Changing a nanobody against a cyclic nucleotide-binding protein

The target is a cyclic nucleotide-binding domain-containing protein from Chloroflexota, possibly just one domain of it.

Target sequence: MAASPKFRQRYGKSQVIFEEGSIGSEMYLIHSGRVLLSVRRNETEQTPLVVLNPGDFFGEMALVDDSPRSTTAAAVEDDTELIVIDRPRFLFMVRQQPEFALSLMHTLCQRLRDMDKRLSPDGASS

Starting nanobody, numbered sequentially along the chain: EVQLVESGGGLVQAGGSLRLSCVASGISGGPLIMAWYRQPPGNERDWVATIINDRTFYADSVKGRFTVSRDNAKNTLYLQMNSLEPEDTATYYCWDLLLDIWGQGTLVTVSS

Predicted structure:
């Protein structure tokens, strides 16, 4: 019988991982399943931003700058598994494998380019 | 408890190929962030390759010859080693970066 390590967490469909405005310092890496990021439009409505897939990460802004969670994150399906990465573990990983930092930066750059396209649909490039 | 066990080492002639396996027990869903290191006789462990989800990274000395892959259903990390050279002789270890856990190693000897 094998127990999951404490930094591996399993979520069920619609289970909230963290809420917009809450305090936390961990980032997450999706091992399996999918995660929806959303923001509150009003007391009863959420505006979906993106659905993340295995290999994607989220929650990194709070890890990096100690800001409150900027979005609500929730599992889209049962058996969604996440890897929890706190700041000490993040720093250890970067020290041991600097390519981890490059991989993260590459992903953030791609997300920034995707956001530019939504804000400037008339074909602004950059 | 989490354990890593390497296998697949042995004696091979230069130019040959071997595939190493690293089976992880105690981890559900398979390993996500794993690395291969090697320790040549009388030397320190050297980094060989790393896999982070679907992205792979290689030391310059093995690029183009070695390929890391994994099978999450079997909780197994693989290292396919082609075009082996005597300088590749070493004990090969797998390492779980998140847990900081090493396997016991498997010896690869490449003869000229």
């Amino acid at each position: 019988m094998a127990a999951s390590p404490k930094f591996r967490q399993r979520y069920g469909k619609s289970q909230v991982i963290f809420e917009e405005g809450s305090i936390g310092s961990e980032m997450y890496l999706i091992h399996s399943g999918r995660v929806l990021l959303s923001v509150r439009r009003n007391e009863t409505e959420q505006t979906p931003l993106v659905v993340l897939n295995p290999g994607d990460f989220f929650g990194e802004m709070a890890l990096v700058d100690d800001s409150p969670r900027s979005t609500t994150a929730a599992a889209v399906e049962d058996d969604t598994e996440l890897i929890v990465i706190d700041r000490p573990r993040f720093l250890f990983m970067v020290r041991q494998q600097p390519e981890f930092a490059l991989s993260l930066m590459h992903t953030l750059c791609q997300r920034l380019r995707d956001m530019d396209k939504r804000l400037s649909p008339d074909g602004a490039s950059s | 408890e989490v354990q890593l066990v390497e296998s697949g080492g042995g004696l091979v002639q230069a130019g040959g190929s071997l595939r190493l396996s690293c089976v992880a027990s105690g981890i559900s869903g398979g390993p996500l962030i794993m690395a291969w290191y090697r320790q040549p006789p009388g030397n320190e462990r050297d980094w060989v390759a790393t896999i982070i989800n679907d992205r792979t990274f290689y030391a310059d000395s093995v690029k183009g010859r070695f390929t890391v892959s994994r099978d999450n259903a079997k909780n197994t990390l693989y290292l396919q080693m082609n075009s082996l050279e005597p300088e590749d002789t070493a004990t090969y270890y797998c390492w779980d970066l998140l847990l900081d856990i090493w396997g016991q190693g498997t010896l690869v000897t490449v003869s000229s």

Every structure and outcome here is a computed prediction, and none has been checked by experiment.

1. What happens if the nanobody's CDR3 changes leucine 97 to asparagine, leucine 98 to valine and leucine 99 to valine? Result: a predicted loss. In the parent sequence, Leu97 rests against the target's Met93 and Gln97, and Leu98 against its Ile83. The candidate cannot be placed reliably, perhaps because it offers these residues less nonpolar surface.

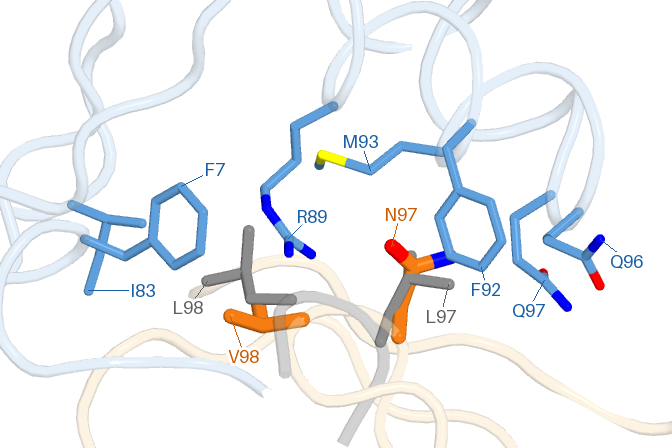
Leucine 98 to valine and leucine 97 to asparagine near target Ile83, Met93 and Gln97, with old side chains gray, new ones orange and target residues blue. Only one of the repeated predictions is pictured each time, with dashes for its possible hydrogen bonds; a bond that most other predictions lack is treated as absent in the text.

2. How about glycine 26 to alanine and leucine 32 to valine in CDR1, with threonine 50 to glutamine in CDR2? Result: the candidate ranks far lower. The parent's Leu32 touches target Leu29 and His31, and its Thr50 hydrogen-bonds to target Gln97. Valine is shorter and glutamine longer, so either may fit poorly, but no trustworthy pose emerges to check.

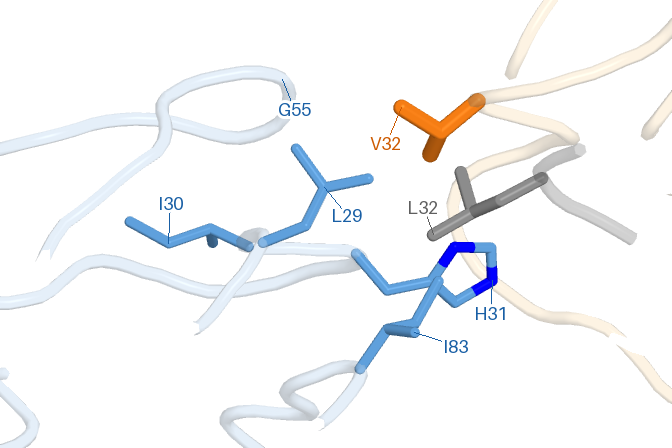
Leucine 32 to valine beside target Leu29, Ile30 and His31.

3. What do glycine 26 to aspartate, isoleucine 52 to arginine in CDR2 and leucine 98 to phenylalanine do? Result: they are expected to hurt badly. The binding mode becomes uncertain. Arginine puts a charge where the nanobody's Ile52 meets target Phe100, and phenylalanine may crowd target Ile83.

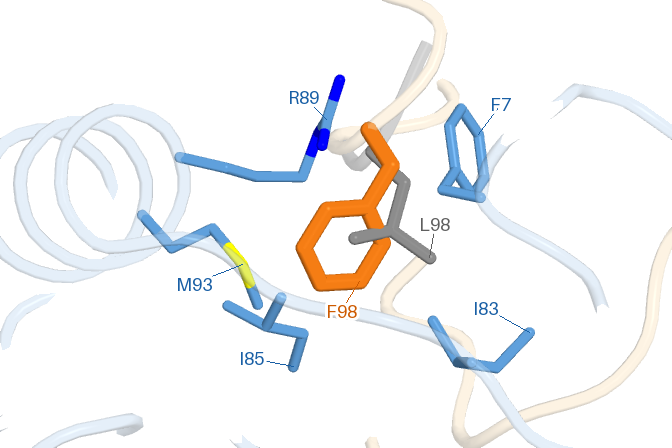
Leucine 98 to phenylalanine, overlaid on the parent's pose, near target Ile83, Arg89 and Met93.

4. What about asparagine 53 to glycine, alone in CDR2? Result: the ranking is essentially unchanged. The nanobody gives up its contact and hydrogen bond with the backbone of target Gly55, while its Leu98 picks up target Ile85, which may compensate. The parent sequence stays.

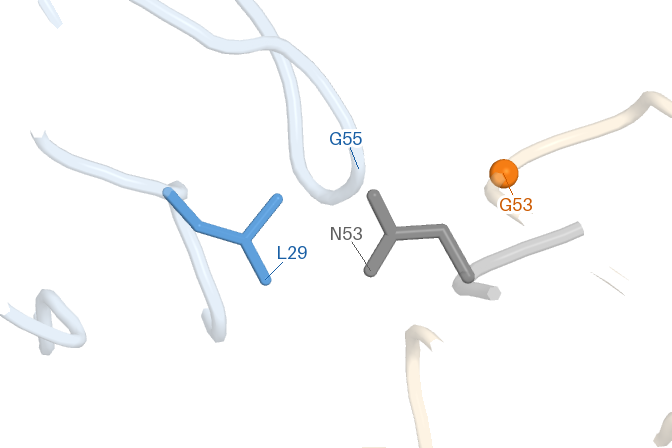
Asparagine 53 to glycine near target Leu29 and Gly55.

5. How do arginine 55 to threonine and phenylalanine 57 to alanine in CDR2 fare with leucine 99 to histidine? Result: the candidate is inferior by the score. The parent's Arg55 hydrogen-bonds to target His106, and its Phe57 lies against target Glu99. Shortening both plausibly weakens the hold on that helix, though the new placement is too uncertain to tell.

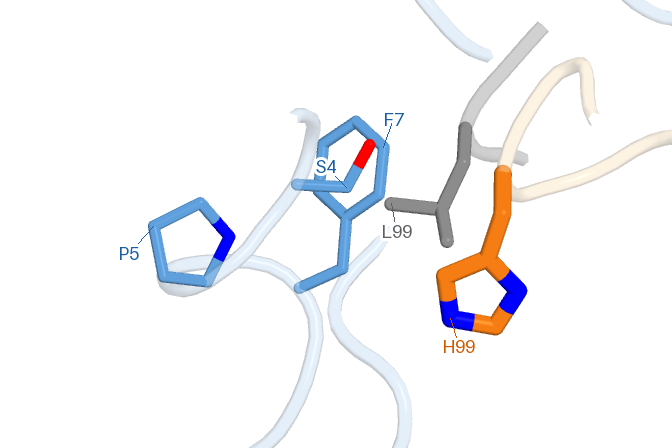
Leucine 99 to histidine near target Ser4, Pro5 and Phe7.

6. What follows from glycine 30 to leucine in CDR1, arginine 55 to methionine and leucine 98 to arginine? Result: a large predicted loss, with no dependable pose. Methionine cannot reproduce Arg55's hydrogen bond to target His106. The nanobody's new Arg98 would also bring a positive charge close to target Arg89 and the nonpolar Ile83.

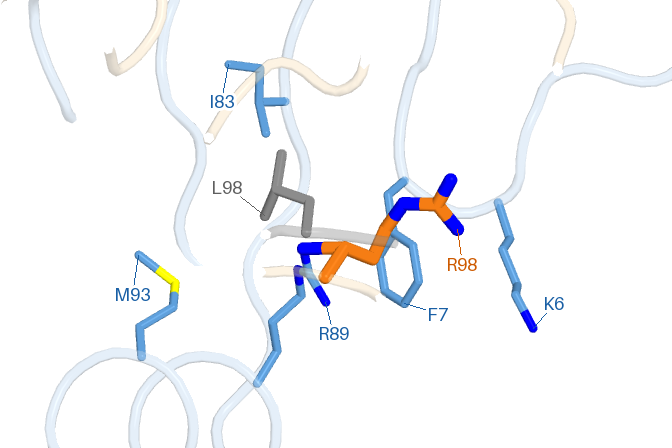
Leucine 98 to arginine near target Ile83, Arg89 and Met93.

7. What if CDR3 takes tryptophan 95 to glutamine, leucine 99 to lysine and aspartate 100 to tryptophan? Result: the trio is expected to hurt. The parent's Trp95 and Asp100 both touch target Phe92, and Trp95 also meets target Gln96. Reshaping that cover may be costly, but the model settles on no clear arrangement.

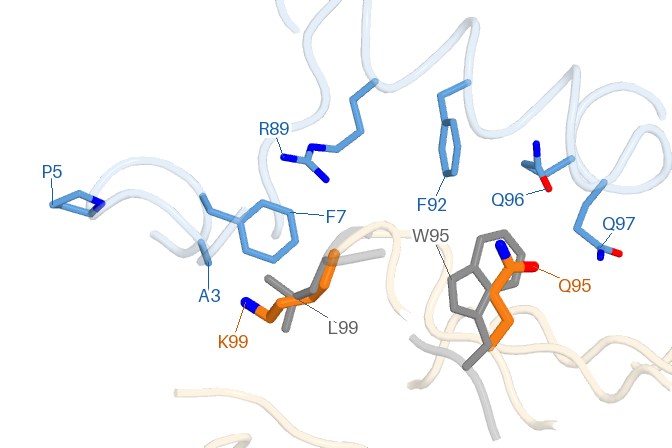
Leucine 99 to lysine and tryptophan 95 to glutamine near target Phe7, Phe92 and Gln96.

8. Where do glycine 26 to aspartate, arginine 55 to histidine and leucine 97 to phenylalanine land? Result: the candidate ranks lower, and its docking is unresolved. Histidine has less reach than arginine toward target His106, and a rigid ring may not fit where leucine meets target Met93 and Gln97.

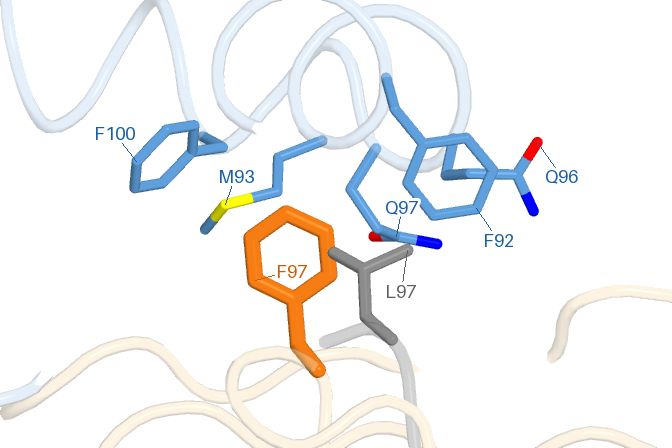
Leucine 97 to phenylalanine among target Met93, Gln96 and Gln97.

9. What comes of glycine 29 to leucine in CDR1, isoleucine 52 to valine and phenylalanine 57 to tyrosine? Result: a predicted gain, and this becomes the parent sequence. The nanobody's Tyr57 keeps target Glu99, adds Leu102 and hydrogen-bonds to the backbone of Ser103, presumably through its new hydroxyl. Its Val52 meets target Ser103 instead of Phe100, while its Leu29 makes no lasting contact. Tyrosine is an appealing explanation, but the changes arrive together.

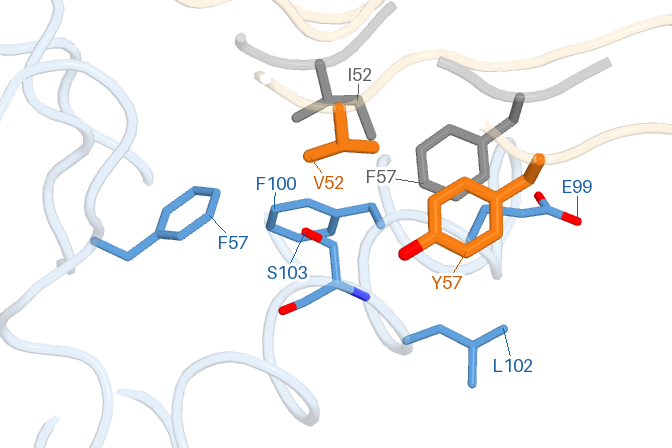
Phenylalanine 57 to tyrosine and isoleucine 52 to valine beside target Glu99, Phe100, Leu102 and Ser103.

10. What does threonine 50 to serine do by itself? Result: it is expected to hurt. Serine keeps the hydrogen bond to target Gln97 but loses the close packing against it, and the nanobody's Arg55 drops its hydrogen bonds to target Ser103 and Thr107. Threonine's extra methyl group seems to help seat CDR2.

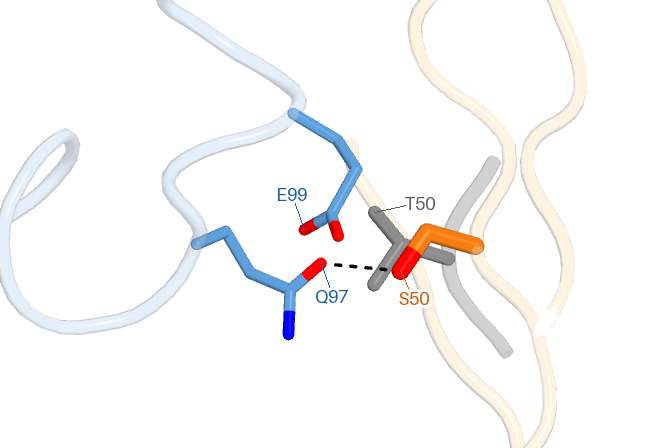
Threonine 50 to serine beside target Gln97 and Glu99.

11. How does CDR2 respond to threonine 50 to glutamine, asparagine 53 to tyrosine and arginine 55 to threonine? Result: the candidate is far inferior by the score. No convincing complex is predicted. The parent's Arg55 hydrogen-bonds to target Ser103, His106 and Thr107, a span threonine is unlikely to cover, and the other changes add bulk near target Gln97 and Gly55.

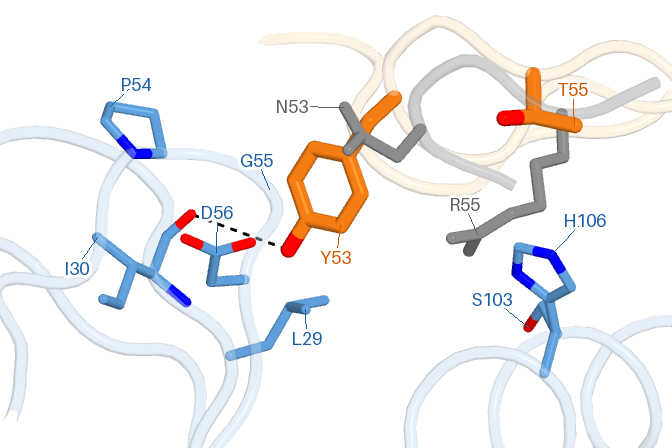
Asparagine 53 to tyrosine and arginine 55 to threonine near target Gly55, Ser103 and His106.

12. What about proline 31 to leucine and alanine 35 to threonine in CDR1, with leucine 98 to isoleucine? Result: the candidate ranks higher, and all three changes carry forward. The nanobody's Thr35 sits against target Gln97, which alanine only grazes. Its Ile98 keeps target Ile83 and the backbone hydrogen bond to Arg89, but releases Ile85 and Met93. Its Leu31 loses proline's contacts with target His31, Pro54 and Gly55. A snugger fit at Gln97 may outweigh these losses.

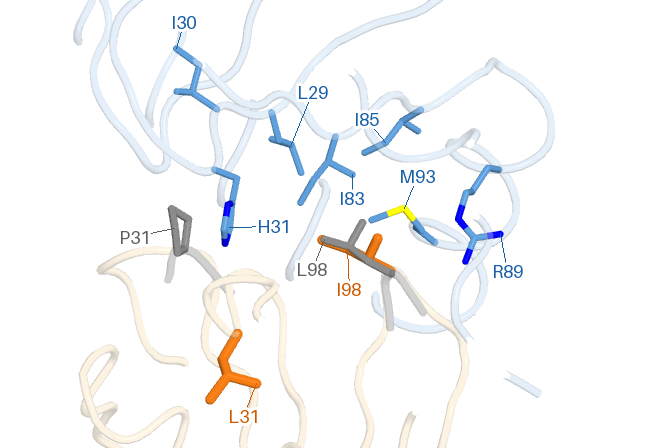
Leucine 98 to isoleucine and proline 31 to leucine near target His31, Ile83 and Arg89.

13. What happens with leucine 32 to phenylalanine, threonine 50 to glycine and leucine 99 to methionine? Result: a steep predicted loss. Glycine removes the side chain that hydrogen-bonds to target Gln97 and touches Glu99, a likely cost given candidate 10. The other changes alter residues near target Leu29 and Phe7, and without a credible pose their share is unknown.

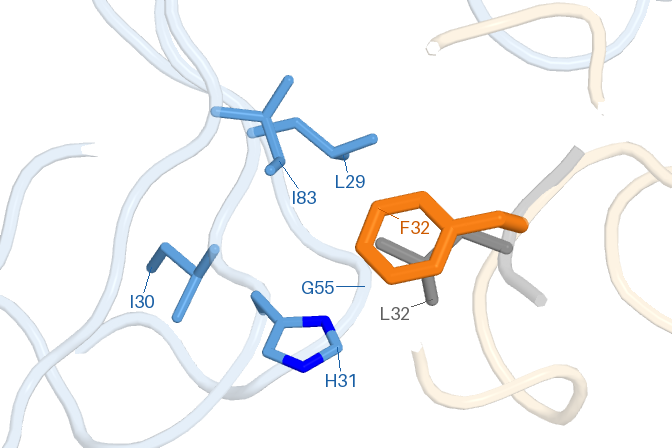
Leucine 32 to phenylalanine near target Leu29, Gly55 and Ile83.

14. How does asparagine 53 to glycine fare in the present parent sequence? Result: this time it ranks lower. The contact and hydrogen bond with target Gly55 go again, and the nanobody's Leu97 also leaves target Gln96. New CDR1 contacts with target His31 apparently fail to compensate. A change that is neutral in one background can be costly in another.

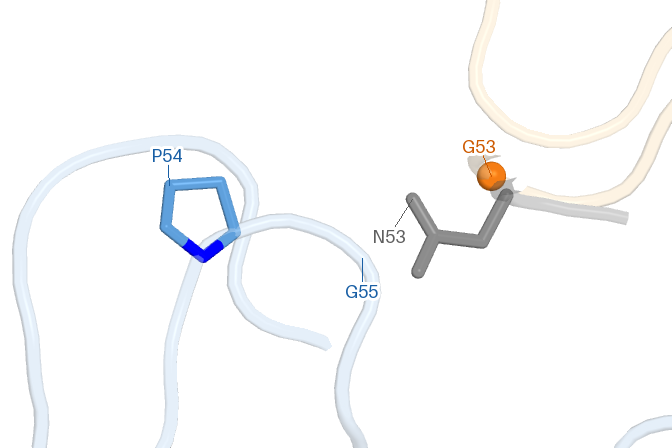
Asparagine 53 to glycine beside target Pro54 and Gly55.

15. What if CDR1 takes serine 28 to arginine, glycine 30 to alanine and isoleucine 33 to threonine? Result: the set is expected to hurt substantially. The nanobody's Ile33 lies against target Phe100, which the smaller, more polar threonine only brushes. Its Arg28 and Ala30 make just glancing contacts. The effect seems to spread to CDR2, where Asn53 loses target Gly55 and Arg55 loses its hydrogen bond to the backbone of target Ser103.

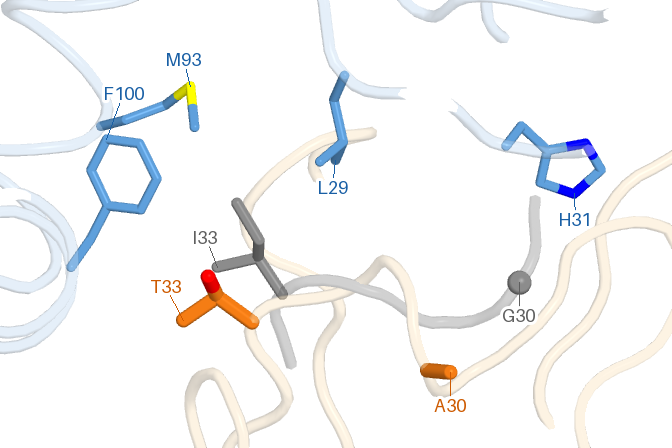
Isoleucine 33 to threonine and glycine 30 to alanine near target His31 and Phe100.

16. What do serine 28 to aspartate, valine 52 to isoleucine and arginine 55 to leucine bring? Result: the candidate ranks much lower. The nanobody's Asp28 gains a backbone hydrogen bond to target His31, and its Ile52 adds target Glu99. Its Leu55, however, only leans on target Ser103, without arginine's hydrogen bonds to Ser103, His106 and Thr107. That lost polar network is the likeliest cause.

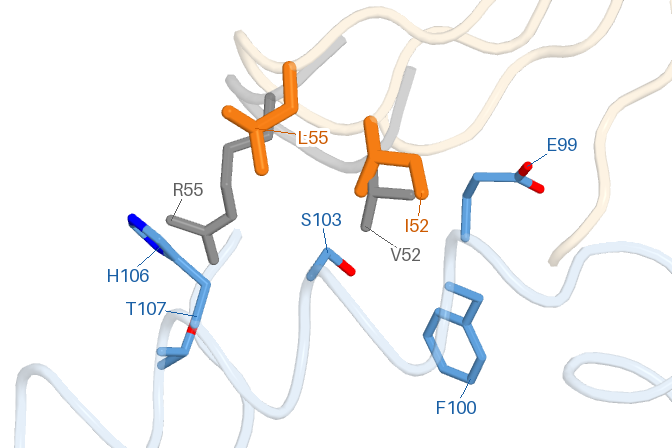
Arginine 55 to leucine and valine 52 to isoleucine near target Phe100, Ser103, His106 and Thr107.

17. How about asparagine 53 to valine, arginine 55 to leucine and leucine 97 to tyrosine? Result: a heavy predicted loss, leaving the nanobody's position in doubt. Neither new CDR2 side chain can hydrogen-bond to target Gly55 or His106. Tyrosine may also be too large for leucine's place among target Met93, Gln96 and Gln97.

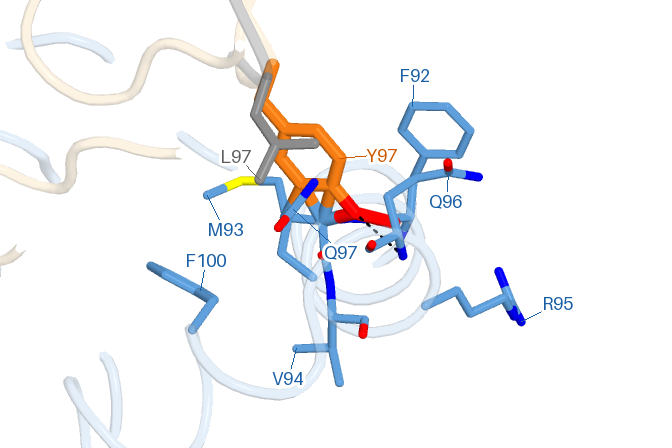
Leucine 97 to tyrosine among target Met93, Gln96, Gln97 and Phe100.

18. What follows from serine 28 to proline, tyrosine 57 to phenylalanine and isoleucine 98 to leucine? Result: the candidate is markedly inferior by the score. The nanobody's Phe57 keeps target Glu99 and Leu102 but loses Ser103 and the hydrogen bond there. Its Leu98 trades target Ile83 for Leu29, Ile85 and Met93, while its Pro28 stays peripheral. This fits a role for tyrosine's hydroxyl without isolating it.

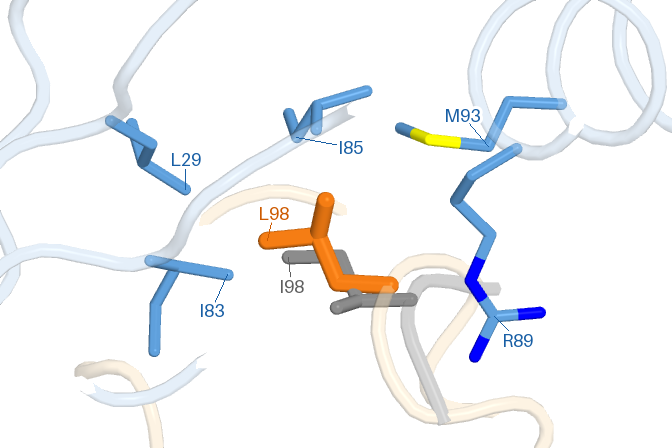
Isoleucine 98 to leucine near target Leu29, Ile83, Ile85 and Met93.

19. What does aspartate 100 to proline do alone in CDR3? Result: it is expected to help, and it is kept. Both residues touch target Phe92, but proline offers that ring an uncharged surface and may stiffen the loop. The nanobody's Thr35 gains a hydrogen bond to target Gln97, and its Leu29 a backbone one to target His31. Its Trp47 and Asn53 lose theirs to target Gln97 and Gly55.

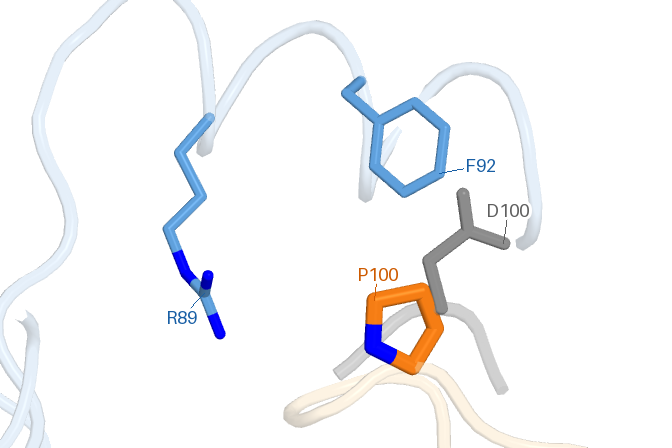
Aspartate 100 to proline beside target Arg89 and Phe92.

Candidate 19 is the best design overall, combining its proline with the changes from candidates 9 and 12. It ranks far higher than the starting nanobody, though its predicted interface is only moderately confident.

Final sequence: EVQLVESGGGLVQAGGSLRLSCVASGISLGLLIMTWYRQPPGNERDWVATIVNDRTYYADSVKGRFTVSRDNAKNTLYLQMNSLEPEDTATYYCWDLILPIWGQGTLVTVSS

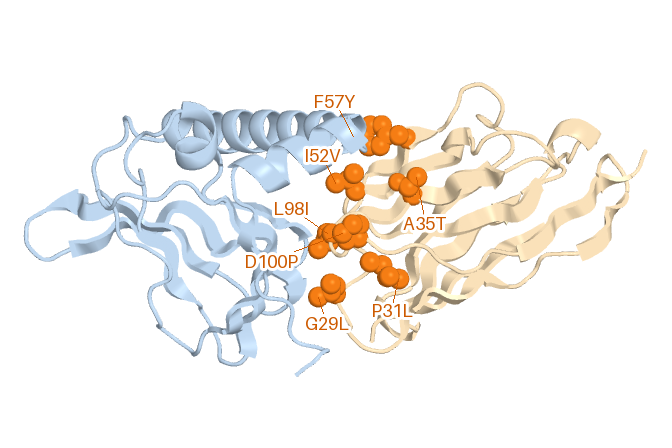
The final complex, with the target pale blue, the nanobody pale orange and the side chains that differ from the start as orange spheres.

So what does this target want? The predictions favor surrounding its loop residue Gln97 with hydrogen-bonding side chains: the nanobody's Thr35, Thr50 and framework Tyr37. Even serine falls short at position 50. Along the target helix from Glu99 to His106, they favor long or aromatic residues with polar tips, with the nanobody's Arg55 reaching His106 and its Tyr57 reaching Ser103.

Elsewhere they favor medium-sized nonpolar residues. The nanobody's Ile33 meets target Phe100, its Leu32 target Leu29, its Leu97 target Met93, its Ile98 target Ile83 and its Pro100 target Phe92. The backbone at nanobody position 98 also hydrogen-bonds to target Arg89.

The predictions argue against replacing the nanobody's Thr50 or Arg55, trimming its Asn53 to glycine in the later background, putting aromatic rings at positions 32, 97 or 98, or adding positive charge at 52 or 98. Only the warnings about positions 50 and 53 are backed by single changes, so the rest are less certain.